# Fitting a minibinder to the strands and helices of a NUDIX protein

The surface covered by this minibinder is a stretch of β-strand flanked by helices, on a NUDIX domain-containing protein from Bacilli. It offers backbone groups for hydrogen bonding, hydrophobic side chains and a scattering of charges.

Target sequence: MIRNRGAVVIIDGRKILLIKRVKKHEEYFVFPGGGIESGETPEEAAIREAKEELGVAVELKGCLSFINLNGMQYYFHAEITAGRIGEGKAAEFQDPCRGTYEPVWISIEEFPSIDIRPQEVAGKVQSLLELSLPEEGTLE

Starting binder, 63 residues: QPLSWMDQLRRAVEKGVEGAIEFFRYQKKYHFSFFTPYEIRLMLEEAGLTDEALIEEIIKAVQ

The two are predicted to dock like this:
């Protein structure tokens, strides 16, 4: 079934919060998010999924990417406003047997060496952070 | 209750080509969100603009 998706890009300095997926011989990372439910805006889905997957409330700061990948997918820049990212909540197990997934902070320097999906969004996020870093002073 | 991002785009498109251009330029300036031509086309089509010539005009103006 084709489903539209709302997802969040949560940034802390040079790190992005991703979901690590591990299935037997495959390890990859995805942005937190999920399917948009009937009657829900993409923003509402992204916020709901952040709560469900990460245990946090977020404020959306704008859309960073919009793609068609088996449905329309929205990737929103988001900031955490309440709650704790869930290694404590993950004790109920987003990682029940080493074979599922868990929230992890990944530095943008690591992006080229790991499998982040979709790659188009990961590349865009890396580029945006490299250009927008305050200490760089590249815009003179 | 808050105006969704896509609803903001739809309202901009209702103002015509100039409104859509302003929307994308605002995103670039204030959210550091630059979109590829493919993304802009997809967004405009989702917002209800399907005229190919107008879409290309917007894309060229936004880069």
């Amino acid at each position: 079934m084709i489903r539209n998706r709302g997802a969040v890009v949560i940034i802390d300095g040079r790190k992005i919060l991703l979901i690590k997926r591990v299935k037997k011989h495959e390890e990859y990372f995805v942005f937190p998010g999920g399917g948009i439910e009937s009657g829900e805006t993409p923003e509402e889905a992204a916020i709901r999924e952040a709560k469900e997957e990460l245990g946090v409330a977020v404020e959306l700061k704008g859309c960073l990417s919009f793609i068609n990948l088996n449905g329309m997918q929205y990737y929103f820049h988001a900031e955490i406003t309440a709650g704790r990212i869930g290694e404590g909540k993950a004790a109920e197990f987003q990682d029940p047997c080493r074979g599922t997934y868990e929230p992890v902070w990944i530095s943008i320097e690591e992006f080229p060496s790991i499998d982040i999906r979709p790659q188009e969004v990961a590349g865009k996020v890396q580029s945006l952070l490299e250009l927008s870093l305050p200490e760089e002073g590249t815009l003179e | 209750q808050p105006l969704s991002w896509m609803d903001q785009l739809r309202r901009a498109v209702e103002k015509g080509v100039e409104g859509a251009i302003e929307f994308f330029r605002y995103q670039k300036k204030y959210h550091f969100s630059f979109f590829t031509p493919y993304e802009i086309r997809l967004m405009l089509e989702e917002a209800g603009l399907t005229d190919e010539a107008l879409i290309e005009e917007i894309i060229k103006a936004v880069q």

At the outset, the binder's first helix meets target Glu43, Cys63, Phe66 and Tyr74. A binder loop runs past target Lys61 and Cys63 and reaches the helix bearing Lys124 and Leu128, while the binder's third helix lies along target Ser65 to Asn68.

Every structure here is a prediction, and binding is inferred from those structures without any measurement. Each mutant is made from the best design so far, the incumbent, and compared with it. Residues belong to the binder unless marked as the target's.

## Ser33 to Ile and Phe34 to Tyr

With Ser33 changed to Ile and Phe34 to Tyr, computed binding goes down. In the incumbent, Ser33 hydrogen-bonds to the backbone of target Cys63, and Phe34 rests on target Leu128. The mutant has no reliable placement. Removing one hydroxyl or adding the other could be responsible.

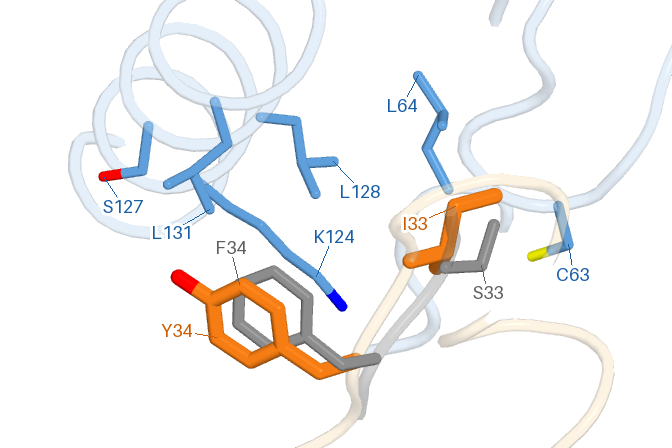
Ser33 to Ile and Phe34 to Tyr, with old side chains in gray, new ones in orange, and target residues including Cys63, Lys124 and Leu128 in blue. These views use one predicted model apiece and draw its polar contacts as dashes; some don't hold up in repeat predictions, and the text doesn't count them.

## Phe34 to Gln

Changing Phe34 to Gln lowers computed binding and leaves the binder's position uncertain. Glutamine could still make the backbone hydrogen bond to target Lys124, so the likelier fault is a polar amide replacing the ring against target Leu128.

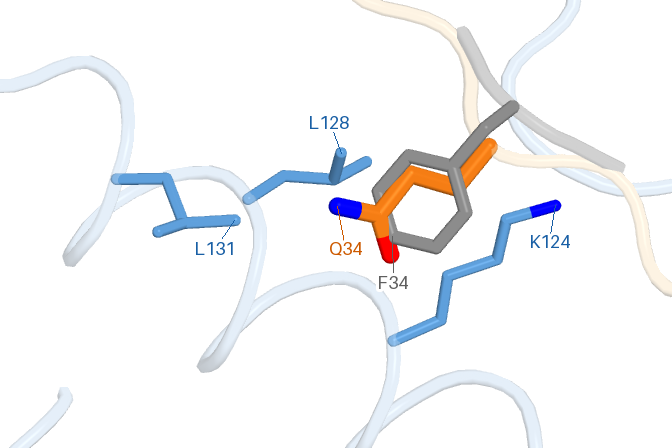
Phe34 to Gln, overlaid on the incumbent's pose beside target Lys124, Leu128 and Leu131.

## Phe32 to Tyr

Phe32 to Tyr leaves computed binding about level. Phenylalanine lies against target Leu128, whereas tyrosine only grazes it. The hydroxyl brings no evident benefit, and the starting design stays.

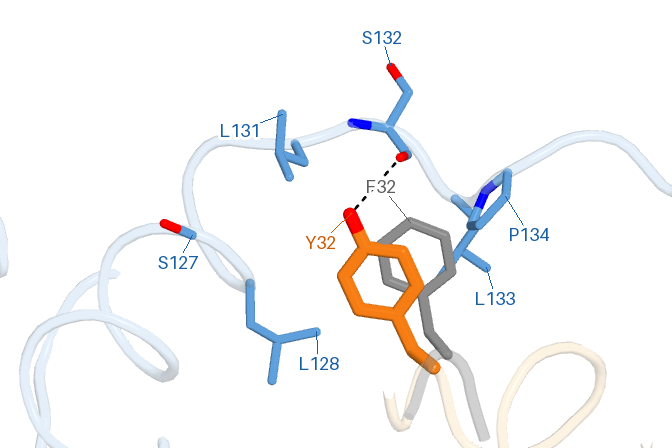
Phe32 to Tyr near target Leu128, Leu131 and Ser132.

## Trp5 to Leu and Tyr38 to Glu

Computed binding goes up when Trp5 changes to Leu and Tyr38 to Glu. Leucine keeps the backbone hydrogen bond to target Glu43 and the packing against target Cys63, so a large ring seems unnecessary. Tyr38 only brushes target Asn68, and Glu38 has no lasting partner. The contacts do not explain the gain, and both changes carry forward.

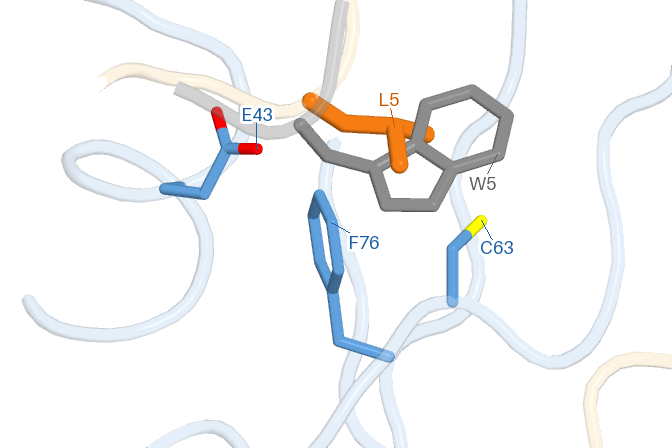
Trp5 to Leu beside target Glu43, Cys63 and Phe76.

## Met6 to Phe

The change of Met6 to Phe sends computed binding down. Methionine touches target Tyr74 in the incumbent, and phenylalanine reaches target Phe66 as well. Despite the wider contact, a rigid ring may fit beside these aromatics less comfortably than a flexible chain.

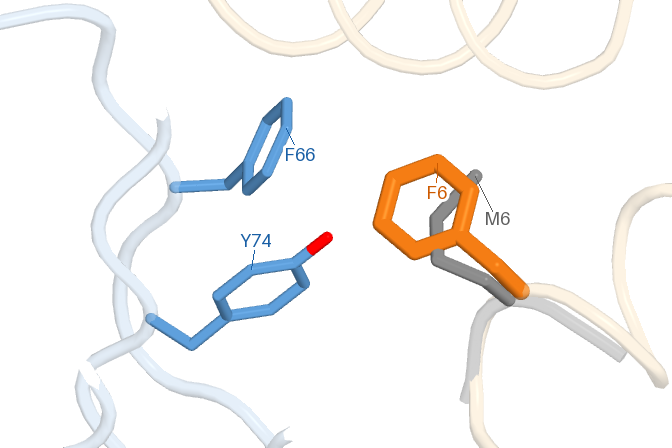
Met6 to Phe with target Phe66 and Tyr74.

## Ser4 to Lys and Glu39 to Leu

Pairing Ser4 to Lys with Glu39 to Leu drives computed binding far down, and no dependable complex emerges. In the incumbent, Ser4 sits against target Thr41. Glu39 hydrogen-bonds to target Ser65 and the backbone of target Phe66, and forms a salt bridge with target Lys124. Leucine can make none of these bonds, a plausible cause, though Lys4 may contribute.

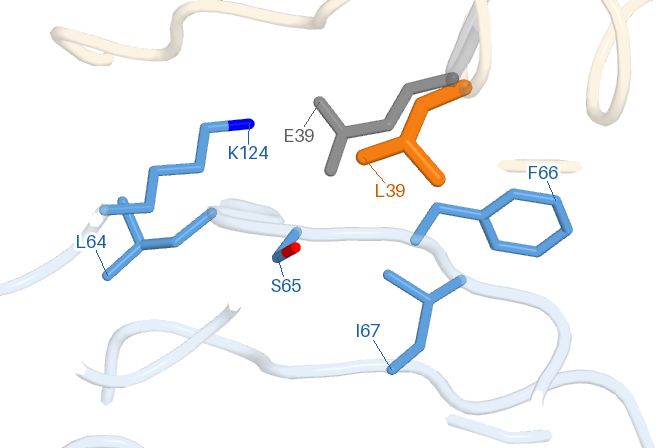
Glu39 to Leu, overlaid on the incumbent's pose near target Ser65, Phe66 and Lys124.

## Leu42 to His

On changing Leu42 to His, computed binding falls steeply. Leucine nestles among target Phe66, Ile67, Asn68 and Met72, while the mutant cannot be placed with confidence. A flat, polar imidazole probably suits this largely hydrophobic patch poorly.

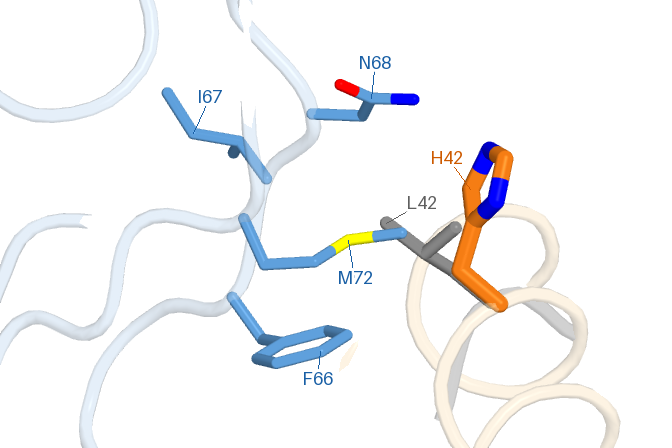
Leu42 to His, overlaid on the incumbent's pose among target Phe66, Ile67, Asn68 and Met72.

## Phe34 to Met and Glu46 to Ala

Together, Phe34 to Met and Glu46 to Ala bring computed binding down. Met34 retains the backbone bond to target Lys124 and leans on target Leu128, while Phe35 and Glu39 gain packing against target Ser65 and Phe66, respectively. Alanine, however, gives up Glu46's contact with target Phe66. That loss may outweigh the gains, but neither change is tested alone.

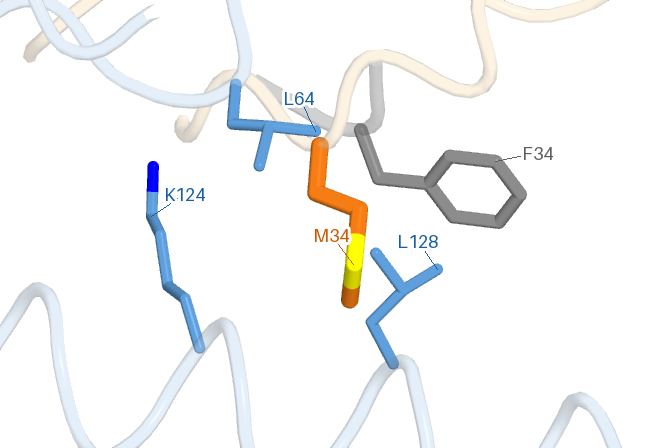
Phe34 to Met beside target Leu64, Lys124 and Leu128.

## Glu39 to Met and Glu46 to Tyr

With Glu39 changed to Met and Glu46 to Tyr, computed binding goes far down and the pose becomes uncertain. Methionine cannot reproduce the carboxylate's bonds to target Ser65, Phe66 and Lys124. This again suggests a need for Glu39, although tyrosine might also crowd target Phe66.

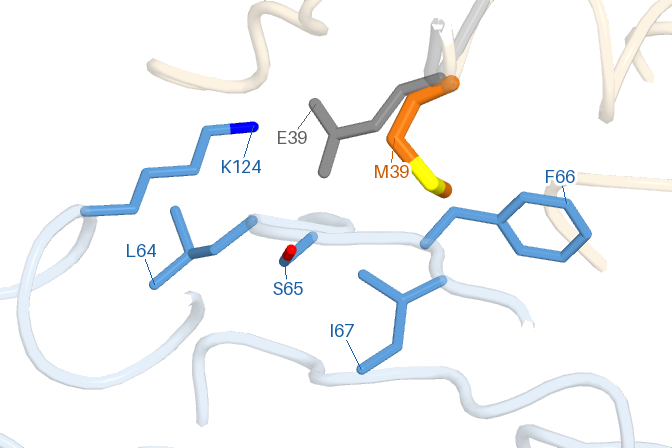
Glu39 to Met, overlaid on the incumbent's pose by target Ser65, Phe66 and Lys124.

## His31 to Lys

His31 to Lys raises computed binding. Histidine touches target Lys61 and Gly62 and hydrogen-bonds to the former's backbone, whereas lysine keeps only the glycine contact. The bond is apparently dispensable, but the contacts leave the improvement unexplained. This mutant becomes the incumbent.

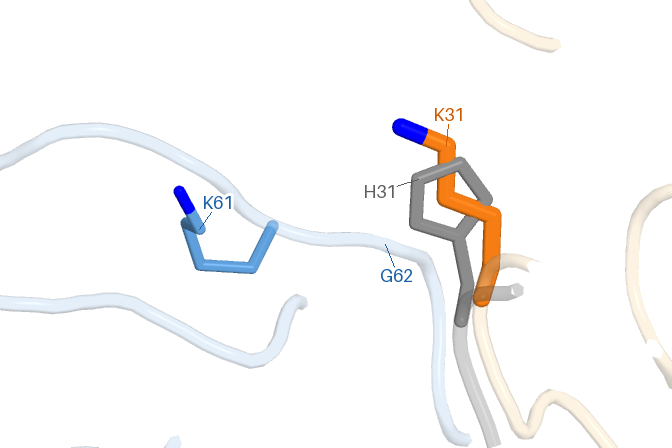
His31 to Lys next to target Lys61 and Gly62.

## Glu14 to Ala and Lys31 to Pro

When Glu14 changes to Ala and Lys31 to Pro, computed binding goes up sharply. Position 14 has no persistent target contact in either form. Proline gives up lysine's contact with target Gly62 and merely skims target Lys61 and His77. Its neighbor Tyr30, however, now settles onto target Lys61 and Gly62, and Met6 shifts from target Tyr74 to Phe66.

Proline restricts the backbone and may favor a loop shape that presents Tyr30, while alanine may steady the first helix. Their shares cannot be separated, and both are kept.

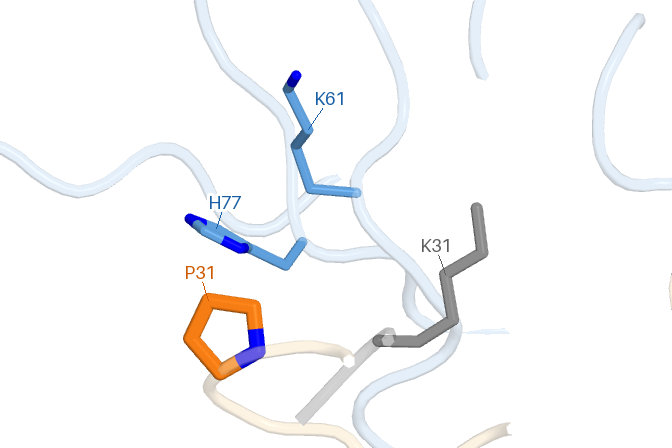
Lys31 to Pro near target Lys61 and His77, with the previous binder overlaid on the new pose.

## Ile40 to Val and Met43 to Phe

Changing Ile40 to Val and Met43 to Phe moves computed binding up. Neither residue at position 40 holds a target contact, and position 43 lies against target Phe66 before and after. Ring-against-ring packing may be the better match, though an indirect effect of valine is possible. Both changes enter the incumbent.

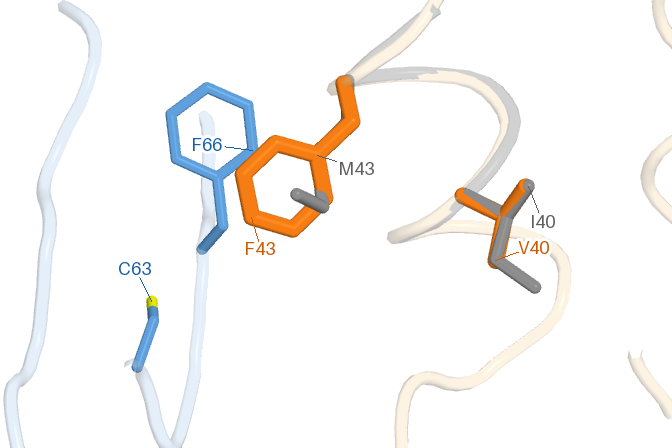
Met43 to Phe and Ile40 to Val, with target Cys63 and Phe66.

## Ser4 to Arg and Phe43 to Tyr

Ser4 to Arg with Phe43 to Tyr produces a large drop in computed binding. Arginine trades serine's contact with target Thr41 for a salt bridge to target Glu44, and Leu3 meets target Glu43. Tyr43 touches target Cys63 as well as Phe66, while Glu46 loses target Met72. The new contacts may conceal a cost, such as burying the tyrosine hydroxyl without a partner.

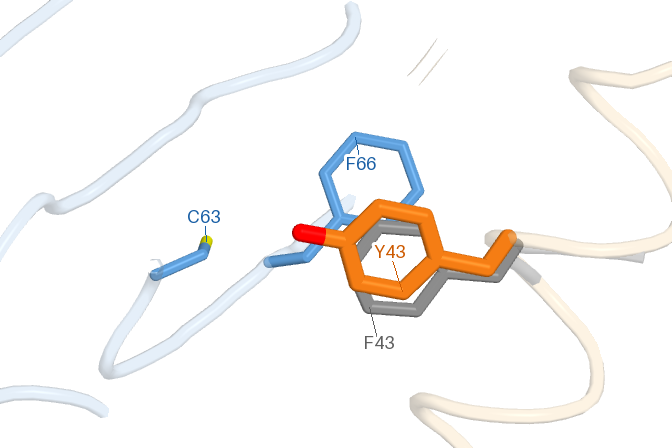
Phe43 to Tyr beside target Cys63 and Phe66.

## Ser4 to Asn and Leu5 to Gln

For Ser4 to Asn and Leu5 to Gln, computed binding goes down. Asn4 stays against target Thr41, and Gln5 preserves the backbone bond to target Glu43. Glutamine replaces leucine's packing on target Cys63 with a hydrogen bond to its backbone, and Phe43 gains contact with that cysteine. The new bond may not repay the cost of stripping water from an amide.

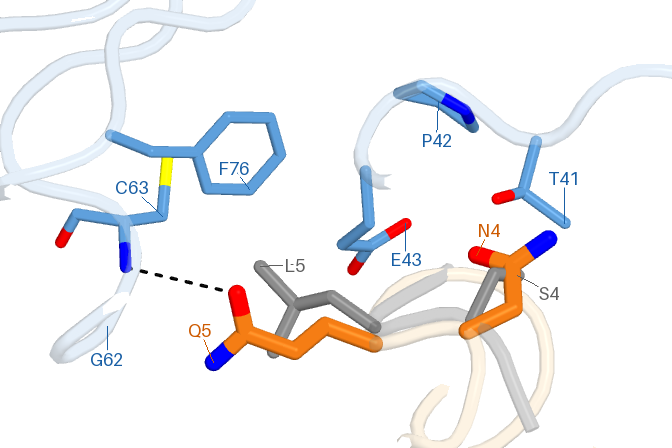
Leu5 to Gln and Ser4 to Asn near target Thr41, Glu43 and Cys63.

## Phe34 to Val and Phe35 to Leu

After Phe34 to Val and Phe35 to Leu, computed binding is essentially unchanged. Valine maintains the backbone bond to target Lys124 and the contact with target Leu128. Where Phe35 rests on target Cys63, leucine only brushes target Cys63, Leu64 and Lys124. This smaller hydrophobic pair seems tolerated but is not adopted.

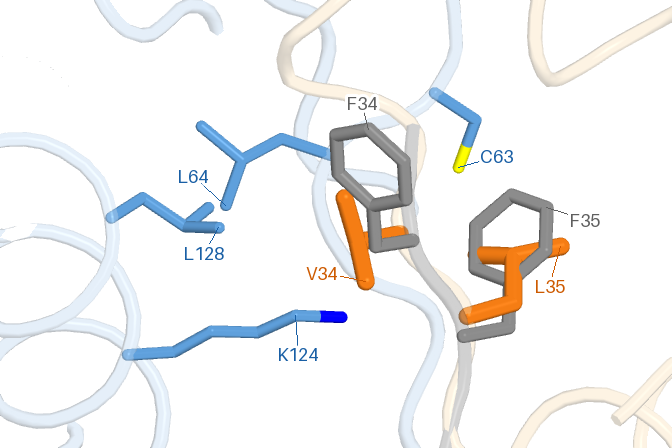
Phe34 to Val and Phe35 to Leu among target Cys63, Leu64, Lys124 and Leu128.

## Phe32 to Trp and Glu39 to Asp

Combining Phe32 to Trp with Glu39 to Asp takes computed binding far down, with no trustworthy pose. In this incumbent, Phe32 occupies a pocket of target Ile11, Leu64, His77, Leu128 and Leu129, which tryptophan may overfill. Aspartate keeps glutamate's charge but may fall short of target Ser65, Phe66 and Lys124. Either misfit could account for the result.

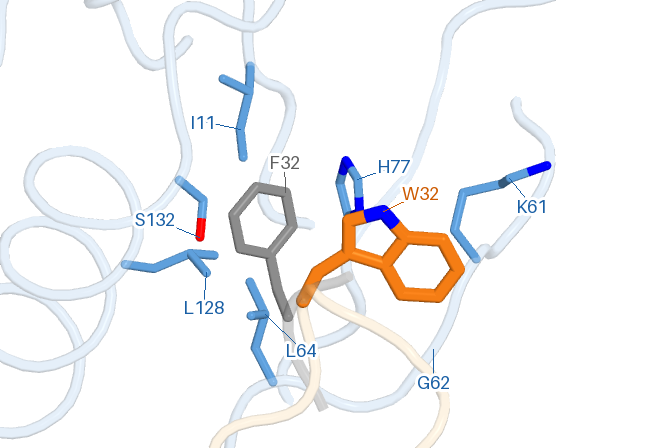
Phe32 to Trp with target Ile11, Leu64, His77 and Leu128.

## Leu5 to Lys and Phe34 to Leu

Leu5 to Lys and Phe34 to Leu cut computed binding heavily, leaving the binder's placement in doubt. The original residues cover target Cys63 and Leu128, respectively. Since valine appears acceptable at position 34, suspicion falls more on the charge introduced at position 5, though the pairing prevents a firm assignment.

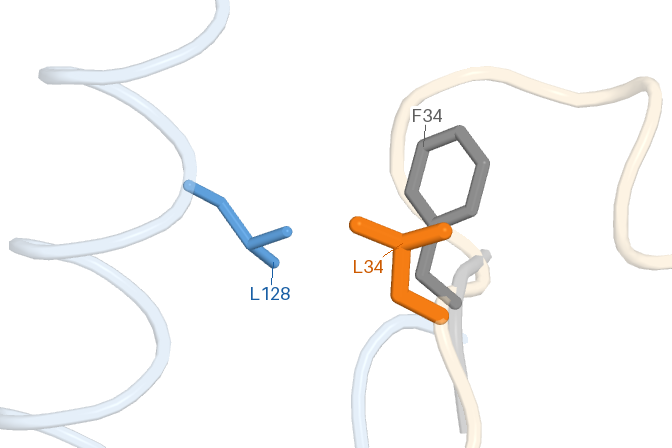
Phe34 to Leu beside target Leu128.

## Pro31 to Lys and Phe35 to Val

With Pro31 changed to Lys and Phe35 to Val, computed binding plunges. Lysine, like proline, makes only glancing contacts, and valine loses the ring's hold on target Cys63. Ser33 and Phe34 gain packing on that cysteine, and Phe34 on target Phe66, but Leu5, Met6 and Tyr30 lose theirs on target Cys63, Phe66 and Lys61, respectively. The altered loop appears to reseat the binder.

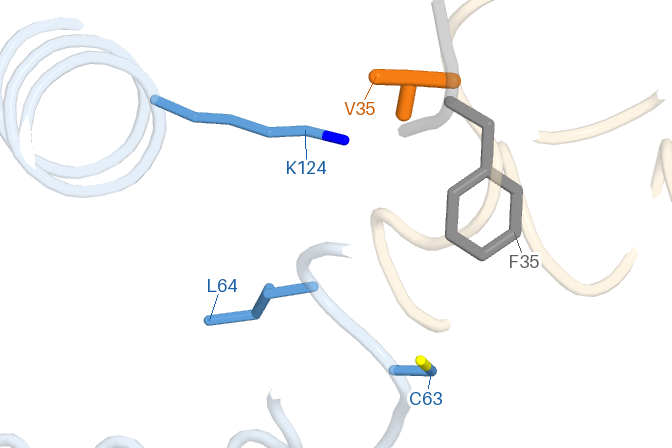
Phe35 to Val near target Cys63, Leu64 and Lys124.

## Phe35 to Val and Phe43 to Tyr

Phe35 to Val alongside Phe43 to Tyr sends computed binding far down. Position 35 loses steady contact with the target, Tyr43 adds target Cys63 to its Phe66 contact, and Glu46 parts from target Met72. Each change also occurs in another steep decline, which makes both suspect without isolating either.

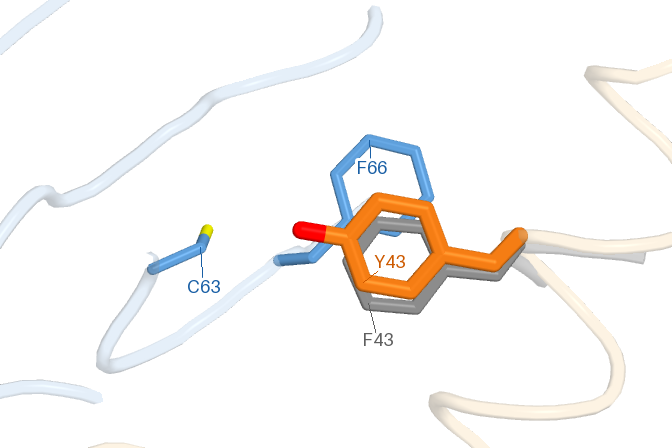
Phe43 to Tyr, shown with target Cys63 and Phe66.

## The resulting design

The best design overall is the mutant that introduces Ile40 to Val and Met43 to Phe. Relative to the start it also carries Trp5 to Leu, Glu14 to Ala, His31 to Pro and Tyr38 to Glu, and its computed binding is far higher.

Final sequence: QPLSLMDQLRRAVAKGVEGAIEFFRYQKKYPFSFFTPEEVRLFLEEAGLTDEALIEEIIKAVQ

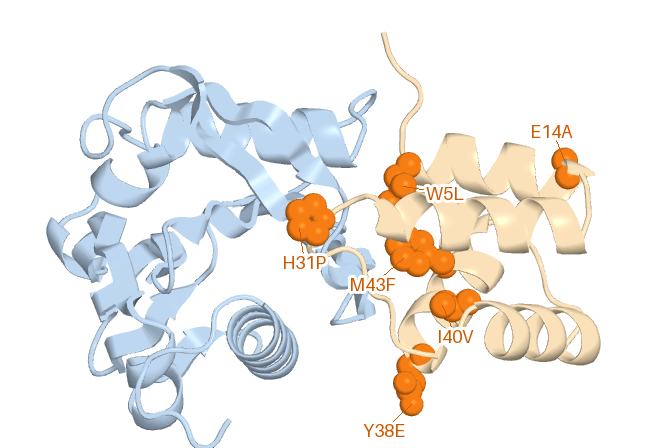
The whole final complex, with the target in pale blue, the binder in pale orange and side chains that differ from the start as orange spheres.

## What this target wants from a binder

The predictions favor a polar anchor surrounded by well-fitted hydrophobic side chains. On the third helix, Glu39 supplies the charge and reach to engage target Ser65, Phe66 and Lys124. Aliphatic Leu42 covers the patch around target Ile67 and Met72, and joins Phe43 and Glu46 against target Phe66. On the first helix, nonpolar Leu5 and flexible Met6 suit target Cys63 and Phe66.

In the loop, the favored arrangement has Pro31, with Tyr30 lying on target Lys61 and Gly62 and Phe32 filling the neighboring pocket. Ser33 bonds to the backbone of target Cys63, and hydrophobic residues at positions 34 and 35 cover target Leu128 and Cys63.

Single changes argue against His42, Gln34 and Phe6. With less certainty, paired changes argue against replacing Glu39, placing a polar or charged residue at position 5, or using Trp32, Val35 or Tyr43. An added hydrogen bond or salt bridge is no assurance that predicted binding will rise.